Mutating a nanobody against a Pseudomonas antitoxin

The target was an antitoxin from Pseudomonas, or possibly one domain of it: MNSPLFSSVVAYAQQCERQLAEILHLRPNLDRKQVSAWVDEQSHARADSDPLQLLRLINAKVRSGKRLPWE

The starting binder was a nanobody (VHH), numbered here sequentially along its chain: EVQLVESGGGLVEAGGSLRLSCVASGLSLQFVDMAWFRQVPGQEREFVSHISNSGRNTYYADSVKGRFTISRDNAKNAMYLQMNELKPDDTAVYYCAAAGWTRGRVGSESAYPFWGQGTQVTVSS

Predicted structure:
Amino acid sequence: MNSPLFSSVVAYAQQCERQLAEILHLRPNLDRKQVSAWVDEQSHARADSDPLQLLRLINAKVRSGKRLPWE
Amino acid sequence: EVQLVESGGGLVEAGGSLRLSCVASGLSLQFVDMAWFRQVPGQEREFVSHISNSGRNTYYADSVKGRFTISRDNAKNAMYLQMNELKPDDTAVYYCAAAGWTRGRVGSESAYPFWGQGTQVTVSS
């Protein structure tokens, strides 16, 4: 078991899931597959587009009542 | 405990098929990029295939294109590799690997910090 690197990926995944859970709590009708697909597409298209950072952006828009990028 | 566990390896005749599975525990794969690599003893690990976190983007090594198909099922926290038209040259230990963000380096071993223990695939002629 590789401790430091595995811990880093686990923490990353947990932070992503926390962001998604908050987003869906605030907007329960939101489609989680659509959020995932958008994040995937952005992070794949641009080398500086970190999935966690993108989820934080979505969370901020939801908290401020703004339109999501795909709406 | 956090781990990636490969299964589905075995002995198969040339021209046959196998389906590998990689199941994660203690780690959600929802936003994690995944890949398969393979290794023959005494050689460096070779990239086989990559799948993005939503499954929308896939990449294959030239040597396996058209014969292998990568897929994932995030609800089951699993990734798969369907291997058809197997050749003796496909004999190797197959590893699943995970990364939070590959930064477009999908075929690079160093892009993936988290690895399973591997499953042996042996193709007889």

All structures and effects on binding were predicted by computation, and none was measured.

The first candidate changed H to Y at position 50 and Y to T at position 59, both in CDR2. As far as predicted binding went, the pair was neutral. Both original residues had only grazed the target's H44, and neither replacement made a steady contact, which suggests that little was at stake here. The starting design remained the parent sequence.

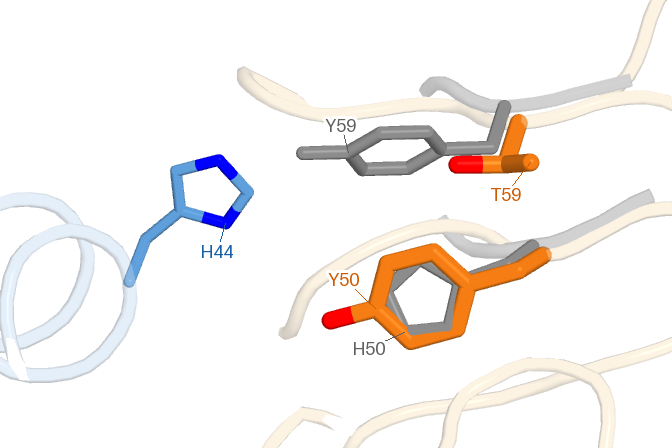
H to Y at position 50 and Y to T at position 59 near the target's H44, with old side chains gray, new ones orange and target residues blue. These views use one predicted model apiece and draw its polar contacts as dashes; the text follows the consensus of the predictions, so the two can differ.

The second candidate changed F to L at position 31, in CDR1. The effect on predicted binding was negative. F31 had packed against the target's C16, L20, S36 and L55. Leucine kept C16 and L20 and added E17, but lost S36 and L55, probably because it was too small to span this largely hydrophobic patch. The mutation was discarded.

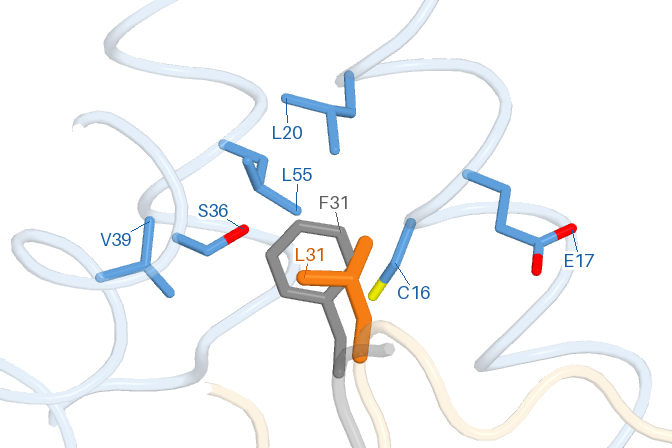
F to L at position 31, with the target's C16, E17, L20, S36 and L55.

The third candidate changed Q to Y at position 30, in CDR1, and Y to N at position 59. It was predicted to be a stronger binder and became the parent sequence. Q30 had packed against the target's E17 and hydrogen-bonded to S36. Y30 lay against R32 instead, a suitable partner for an aromatic ring, and bonded to S36 through its backbone. N59 made no steady contact, while the binder's N53 and N57 gained hydrogen bonds to the target's D40. The tyrosine is the likelier contributor, but neither mutation was tested alone.

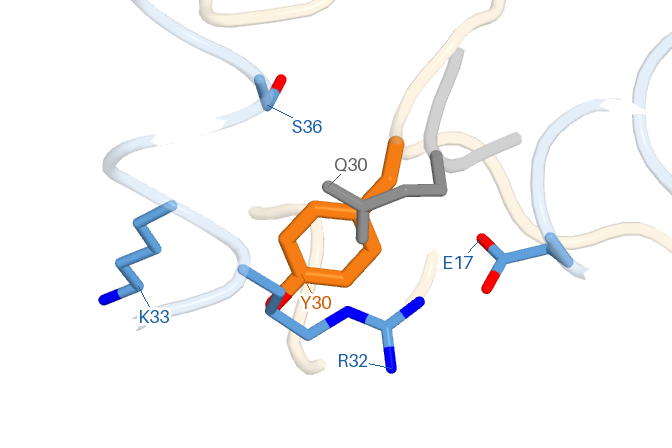
Q to Y at position 30, with the target's E17, R32, K33 and S36.

The fourth candidate changed V to Y at position 32, in CDR1. In terms of predicted binding, this was detrimental, and it was dropped. The residue traded the target's V9 for A13, while the binder's V2 and L27 lost the target's V10, and F31 lost C16. The bulky ring may have pushed its neighbors off the target helix.

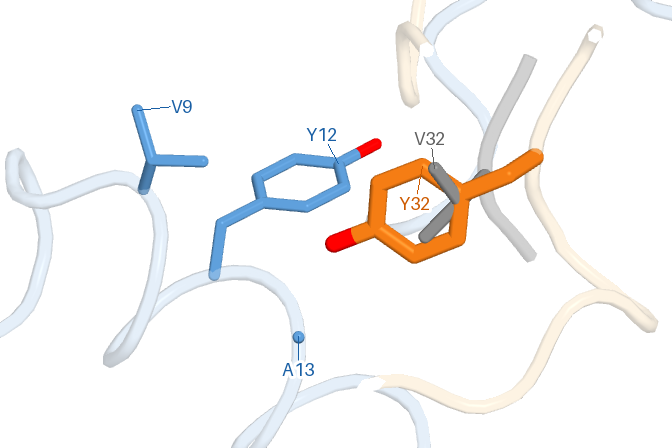
V to Y at position 32, with the target's V9, Y12 and A13.

The fifth candidate changed P to Y at position 113, in CDR3. The predicted effect on binding was negative. Proline had only brushed the target's V9, whereas tyrosine packed against both L5 and V9. However, the binder's F114 lost V9, L27 lost V10, and N53 lost its backbone hydrogen bond to D40. The new packing apparently came at the expense of existing contacts, and the parent sequence was retained.

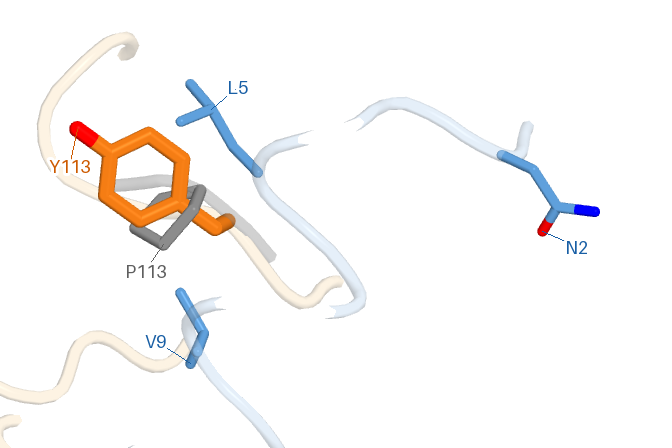
P to Y at position 113, with the target's N2, L5 and V9.

The sixth candidate changed F to Y at position 114, also in CDR3. It was a weaker binder than the parent sequence in the prediction and was set aside. Tyrosine kept the packing against the target's V9 and added F6, so the contacts do not explain the decline. Possibly its hydroxyl group was poorly suited to these nonpolar surroundings.

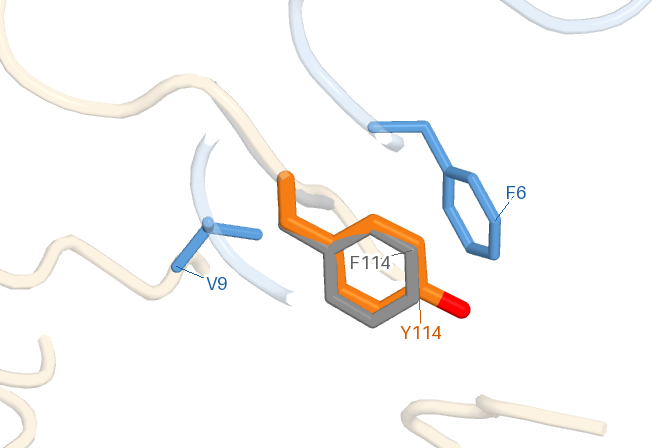
F to Y at position 114, with the target's F6 and V9.

The seventh candidate changed S to N at position 28, in CDR1. For predicted binding, this was detrimental, and serine stayed. Both residues packed against and hydrogen-bonded to the target's E17. The binder's distant N53 lost its backbone bond to D40, but nothing local accounted for the result.

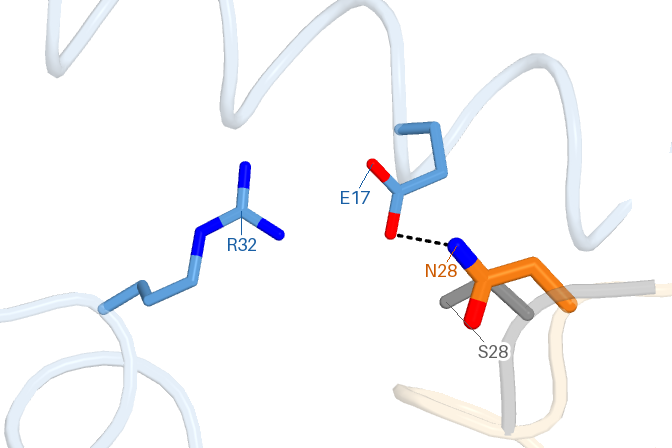
S to N at position 28, with the target's E17 and R32.

The eighth candidate changed R to H at position 56, in CDR2. Its effect on computed binding was negative, and it was not kept. Histidine packed against the target's A37 as arginine had, but the binder's N53 again lost its backbone bond to D40. A long, positively charged side chain may better suit this area, which includes the target's acidic D40 and E41.

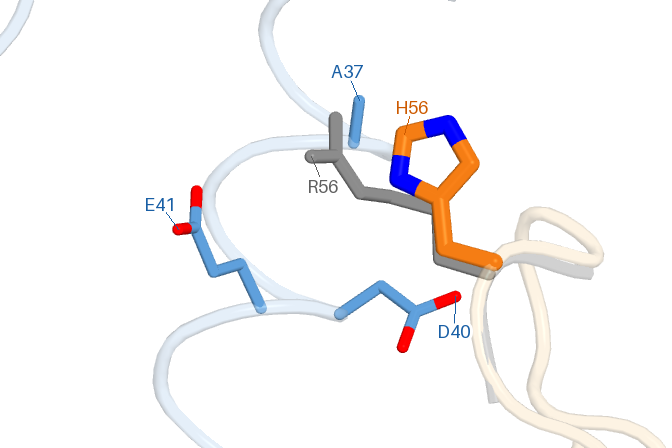
R to H at position 56, with the target's A37, D40 and E41.

The ninth candidate changed P to S at position 113. This variant was predicted to bind more strongly and became the parent sequence. Where proline had made only marginal contact, serine hydrogen-bonded to the target's S8 and to the backbone of V9. The binder's A98 also gained packing against V9, and N53 a hydrogen bond to S36. A small polar residue could apparently engage this helix without the crowding suspected for tyrosine.

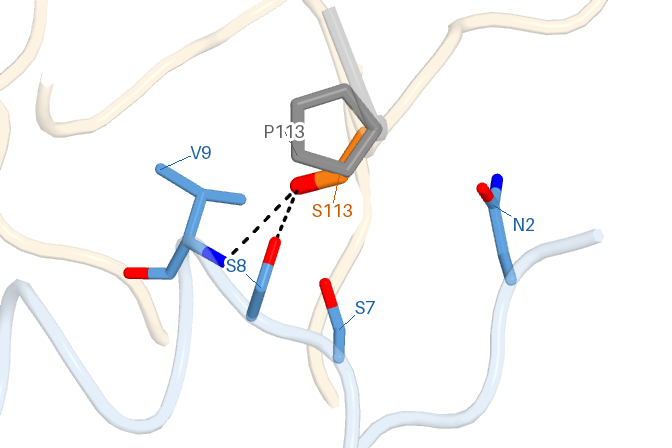
P to S at position 113, with the target's N2, S7, S8 and V9.

The tenth candidate changed F to L at position 31 in the new parent sequence. As far as predicted binding went, it was again detrimental. Leucine held the target's C16, L20 and L55 and added E17, but gave up S36 and V39. The recurring loss of S36 suggests that the ring was needed to bridge the neighboring target helices, and F31 was kept.

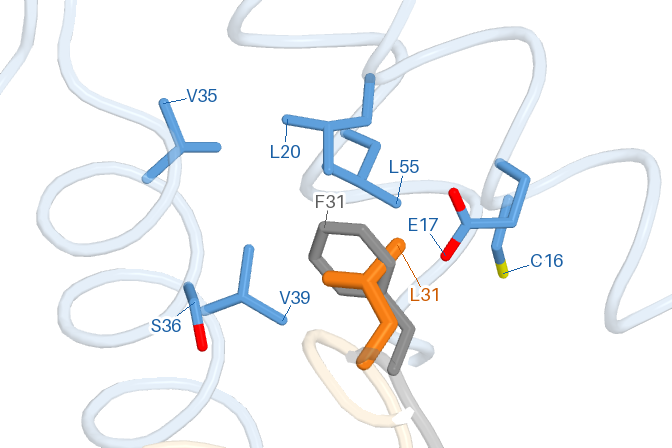
F to L at position 31, with the target's C16, E17, L20, S36, V39 and L55.

The eleventh candidate changed R to N at position 103, in CDR3. The effect on modelled binding was negative, and the mutation was rejected. Arginine had skimmed the target's A47, and asparagine only skimmed D48. The binder's W101 lost a hydrogen bond to the backbone of S49, and N53 lost its bond to S36. Arginine may have helped indirectly, by positioning CDR3 or by complementing the acidic target loop.

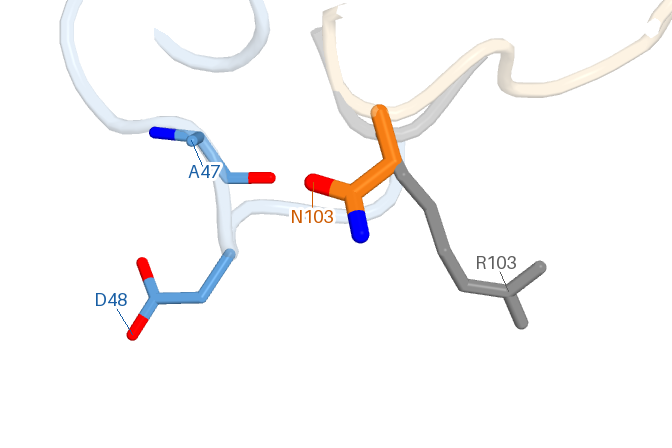
R to N at position 103, with the target's A47 and D48.

The twelfth candidate changed Y to E at position 30, W to Y at position 101 and R to G at position 103. It was predicted to be a much weaker binder and was discarded. E30 formed a salt bridge with the target's R32, and G103 made no steady contact. W101 had covered the target's D48 through P51 and bonded to the backbone of A47 and S49. The smaller Y101 bonded to the D48 backbone instead and reached Y12, but lost P51. A loosened grip on this loop is a plausible cause, although the three mutations could not be separated.

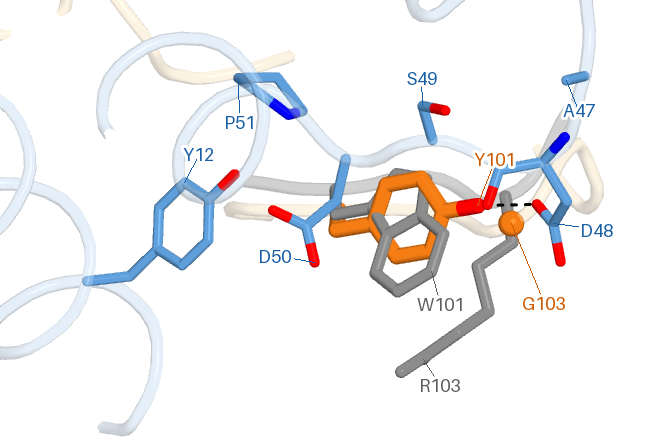
W to Y at position 101 and R to G at position 103, with the target's Y12 and A47 through P51.

The thirteenth candidate changed V to I at position 32, N to F at position 53 and R to K at position 56. For predicted binding, the combination was beneficial, and it became the parent sequence. In CDR2, F53 gave up asparagine's hydrogen bond to the target's S36 but kept its contacts with D40 and added packing against V39, H44 and P51. I32 moved from the target's V9 to A13, and K56 still rested on A37. Burial of the new ring may explain the gain, though no variant isolated it.

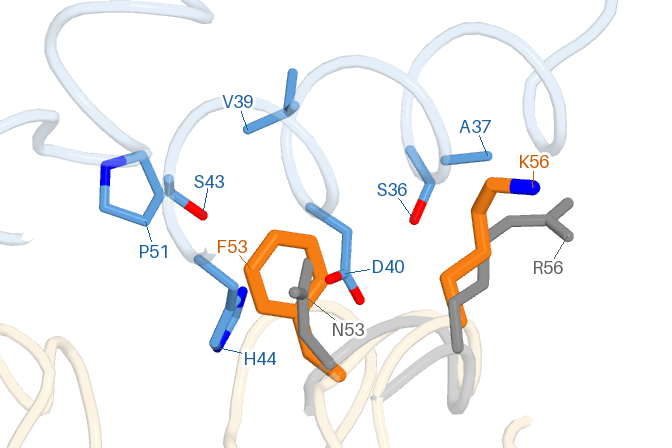
N to F at position 53 and R to K at position 56, with the target's S36, A37, V39, D40, H44 and P51.

The fourteenth candidate changed L to K at position 27 in CDR1, S to T at position 52 in CDR2 and F to L at position 53. The predicted effect on binding was strongly negative, and all three were dropped. K27 left the edge of the target's V10 and A13 for Q14, while T52 kept serine's contacts with D40 and H44. L53 retained the packing partners of phenylalanine but lost the backbone bond to D40. The binder's S28 and N57 also lost hydrogen bonds to E17 and D40, respectively. The damage was dispersed and could not be assigned to one mutation.

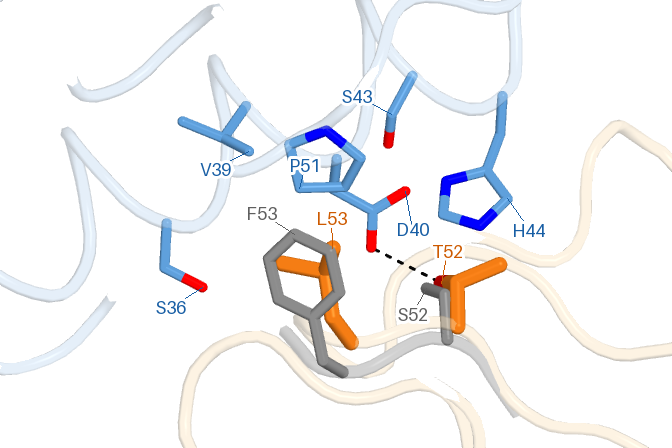
S to T at position 52 and F to L at position 53, with the target's S36, V39, D40, H44 and P51.

The fifteenth candidate changed D to L at position 33, in CDR1. It was computed to be a weaker binder and was not carried forward. Aspartate had packed against and hydrogen-bonded to the target's H44. Leucine, whose side chain cannot form such a bond, made no steady contact, and the binder's F53 lost H44 as well. The carboxylate seems to have secured this part of the interface.

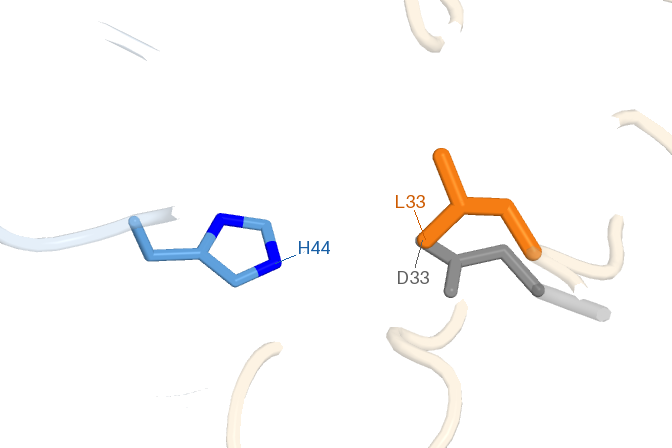
D to L at position 33, with the target's H44.

The sixteenth candidate changed G to F at position 100 and S to M at position 113, both in CDR3. In terms of predicted binding, the pair was detrimental and was discarded. Both original residues made only slight contact in this parent sequence. F100 packed against the target's Y12, C16 and P51, and M113 against L5, while the binder's I32 lost A13. The added bulk may have displaced CDR1, but the contacts gave no clear explanation.

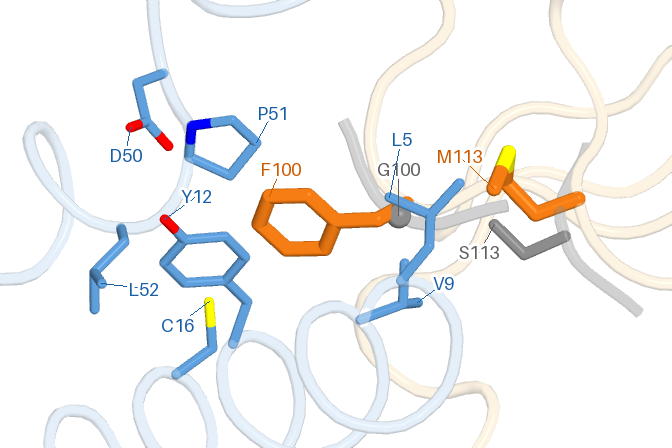
G to F at position 100 and S to M at position 113, with the target's L5, V9, Y12, C16 and P51.

The seventeenth candidate changed S to Q at position 54, in CDR2. The effect on predicted binding was positive, and it became the parent sequence. Glutamine lost serine's side-chain hydrogen bond to the target's D40, but kept the backbone bond and extended the packing from S36 and D40 to A37. The binder's G55 gained a bond to D40 as F53 and N57 lost theirs, and Y30 gained one to S36. The longer side chain may have seated the loop better along this helix.

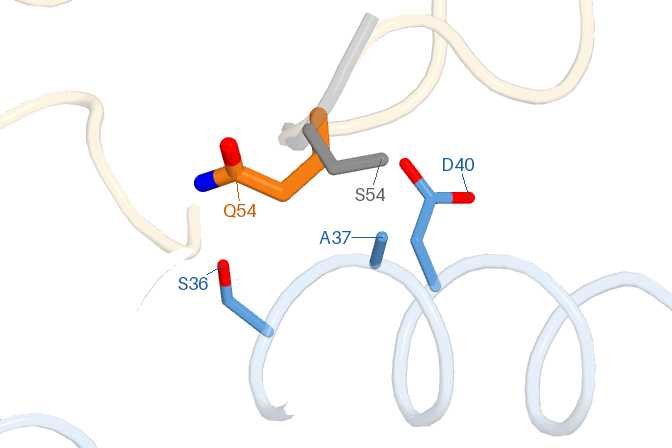
S to Q at position 54, with the target's S36, A37 and D40.

The eighteenth candidate changed F to R at position 53 and T to Y at position 102, in CDR3. It was predicted to be a far weaker binder and was rejected. Neither residue at position 102 made steady contact. R53 kept only the target's P51, losing V39, D40 and H44, and the binder's D33 lost its hydrogen bond to H44. Despite the nearby acidic D40, a charged side chain probably fitted this partly hydrophobic site poorly, although position 102 may also have contributed.

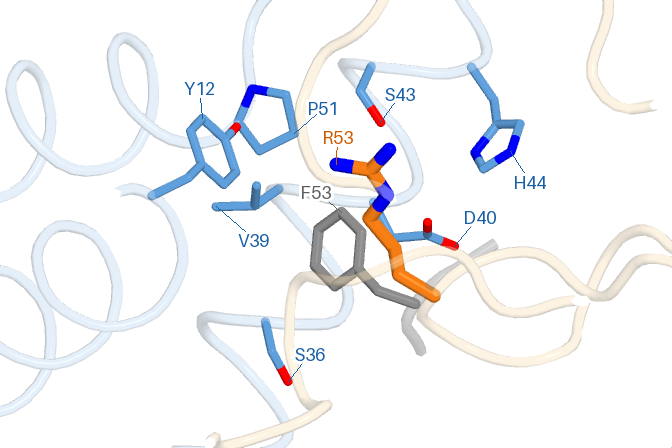
F to R at position 53, with the target's V39, D40, H44 and P51.

The seventeenth candidate was therefore the best overall, with predicted binding far better than at the start and a confidently modelled interface. It carried Y30, I32, F53, Q54, K56, N59 and S113, and its sequence was: EVQLVESGGGLVEAGGSLRLSCVASGLSLYFIDMAWFRQVPGQEREFVSHISFQGKNTNYADSVKGRFTISRDNAKNAMYLQMNELKPDDTAVYYCAAAGWTRGRVGSESAYSFWGQGTQVTVSS

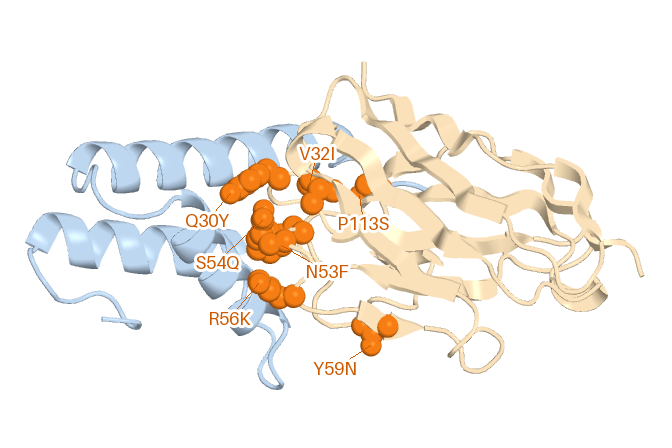
The final complex, with the target pale blue, the binder pale orange and side chains that differ from the start as orange spheres.

For this target, the predictions favored aromatic anchors on the binder: F31 against the target's C16, L20, S36 and L55, F53 against V39, H44 and P51, and W101 on the loop from S49 to P51. Y30 added a ring against the target's R32, and F114 one against V9. The evidence was firmest for F31 and F114, since the others were changed only in combinations.

Around these anchors, the predictions favored polar binder residues: S28 for the target's E17, D33 for H44, and S52 with the backbone of positions 54 to 56 for D40. They also preferred glutamine at binder position 54, positive side chains at 56 and 103, a medium aliphatic residue at 32 and a small polar one at 113. They argued against shrinking the anchors, making position 33 hydrophobic, adding a hydroxyl at 114, placing bulky rings at 32 or 113 and, less certainly, putting a charge at 53. New contacts often failed to help when established ones were lost in exchange.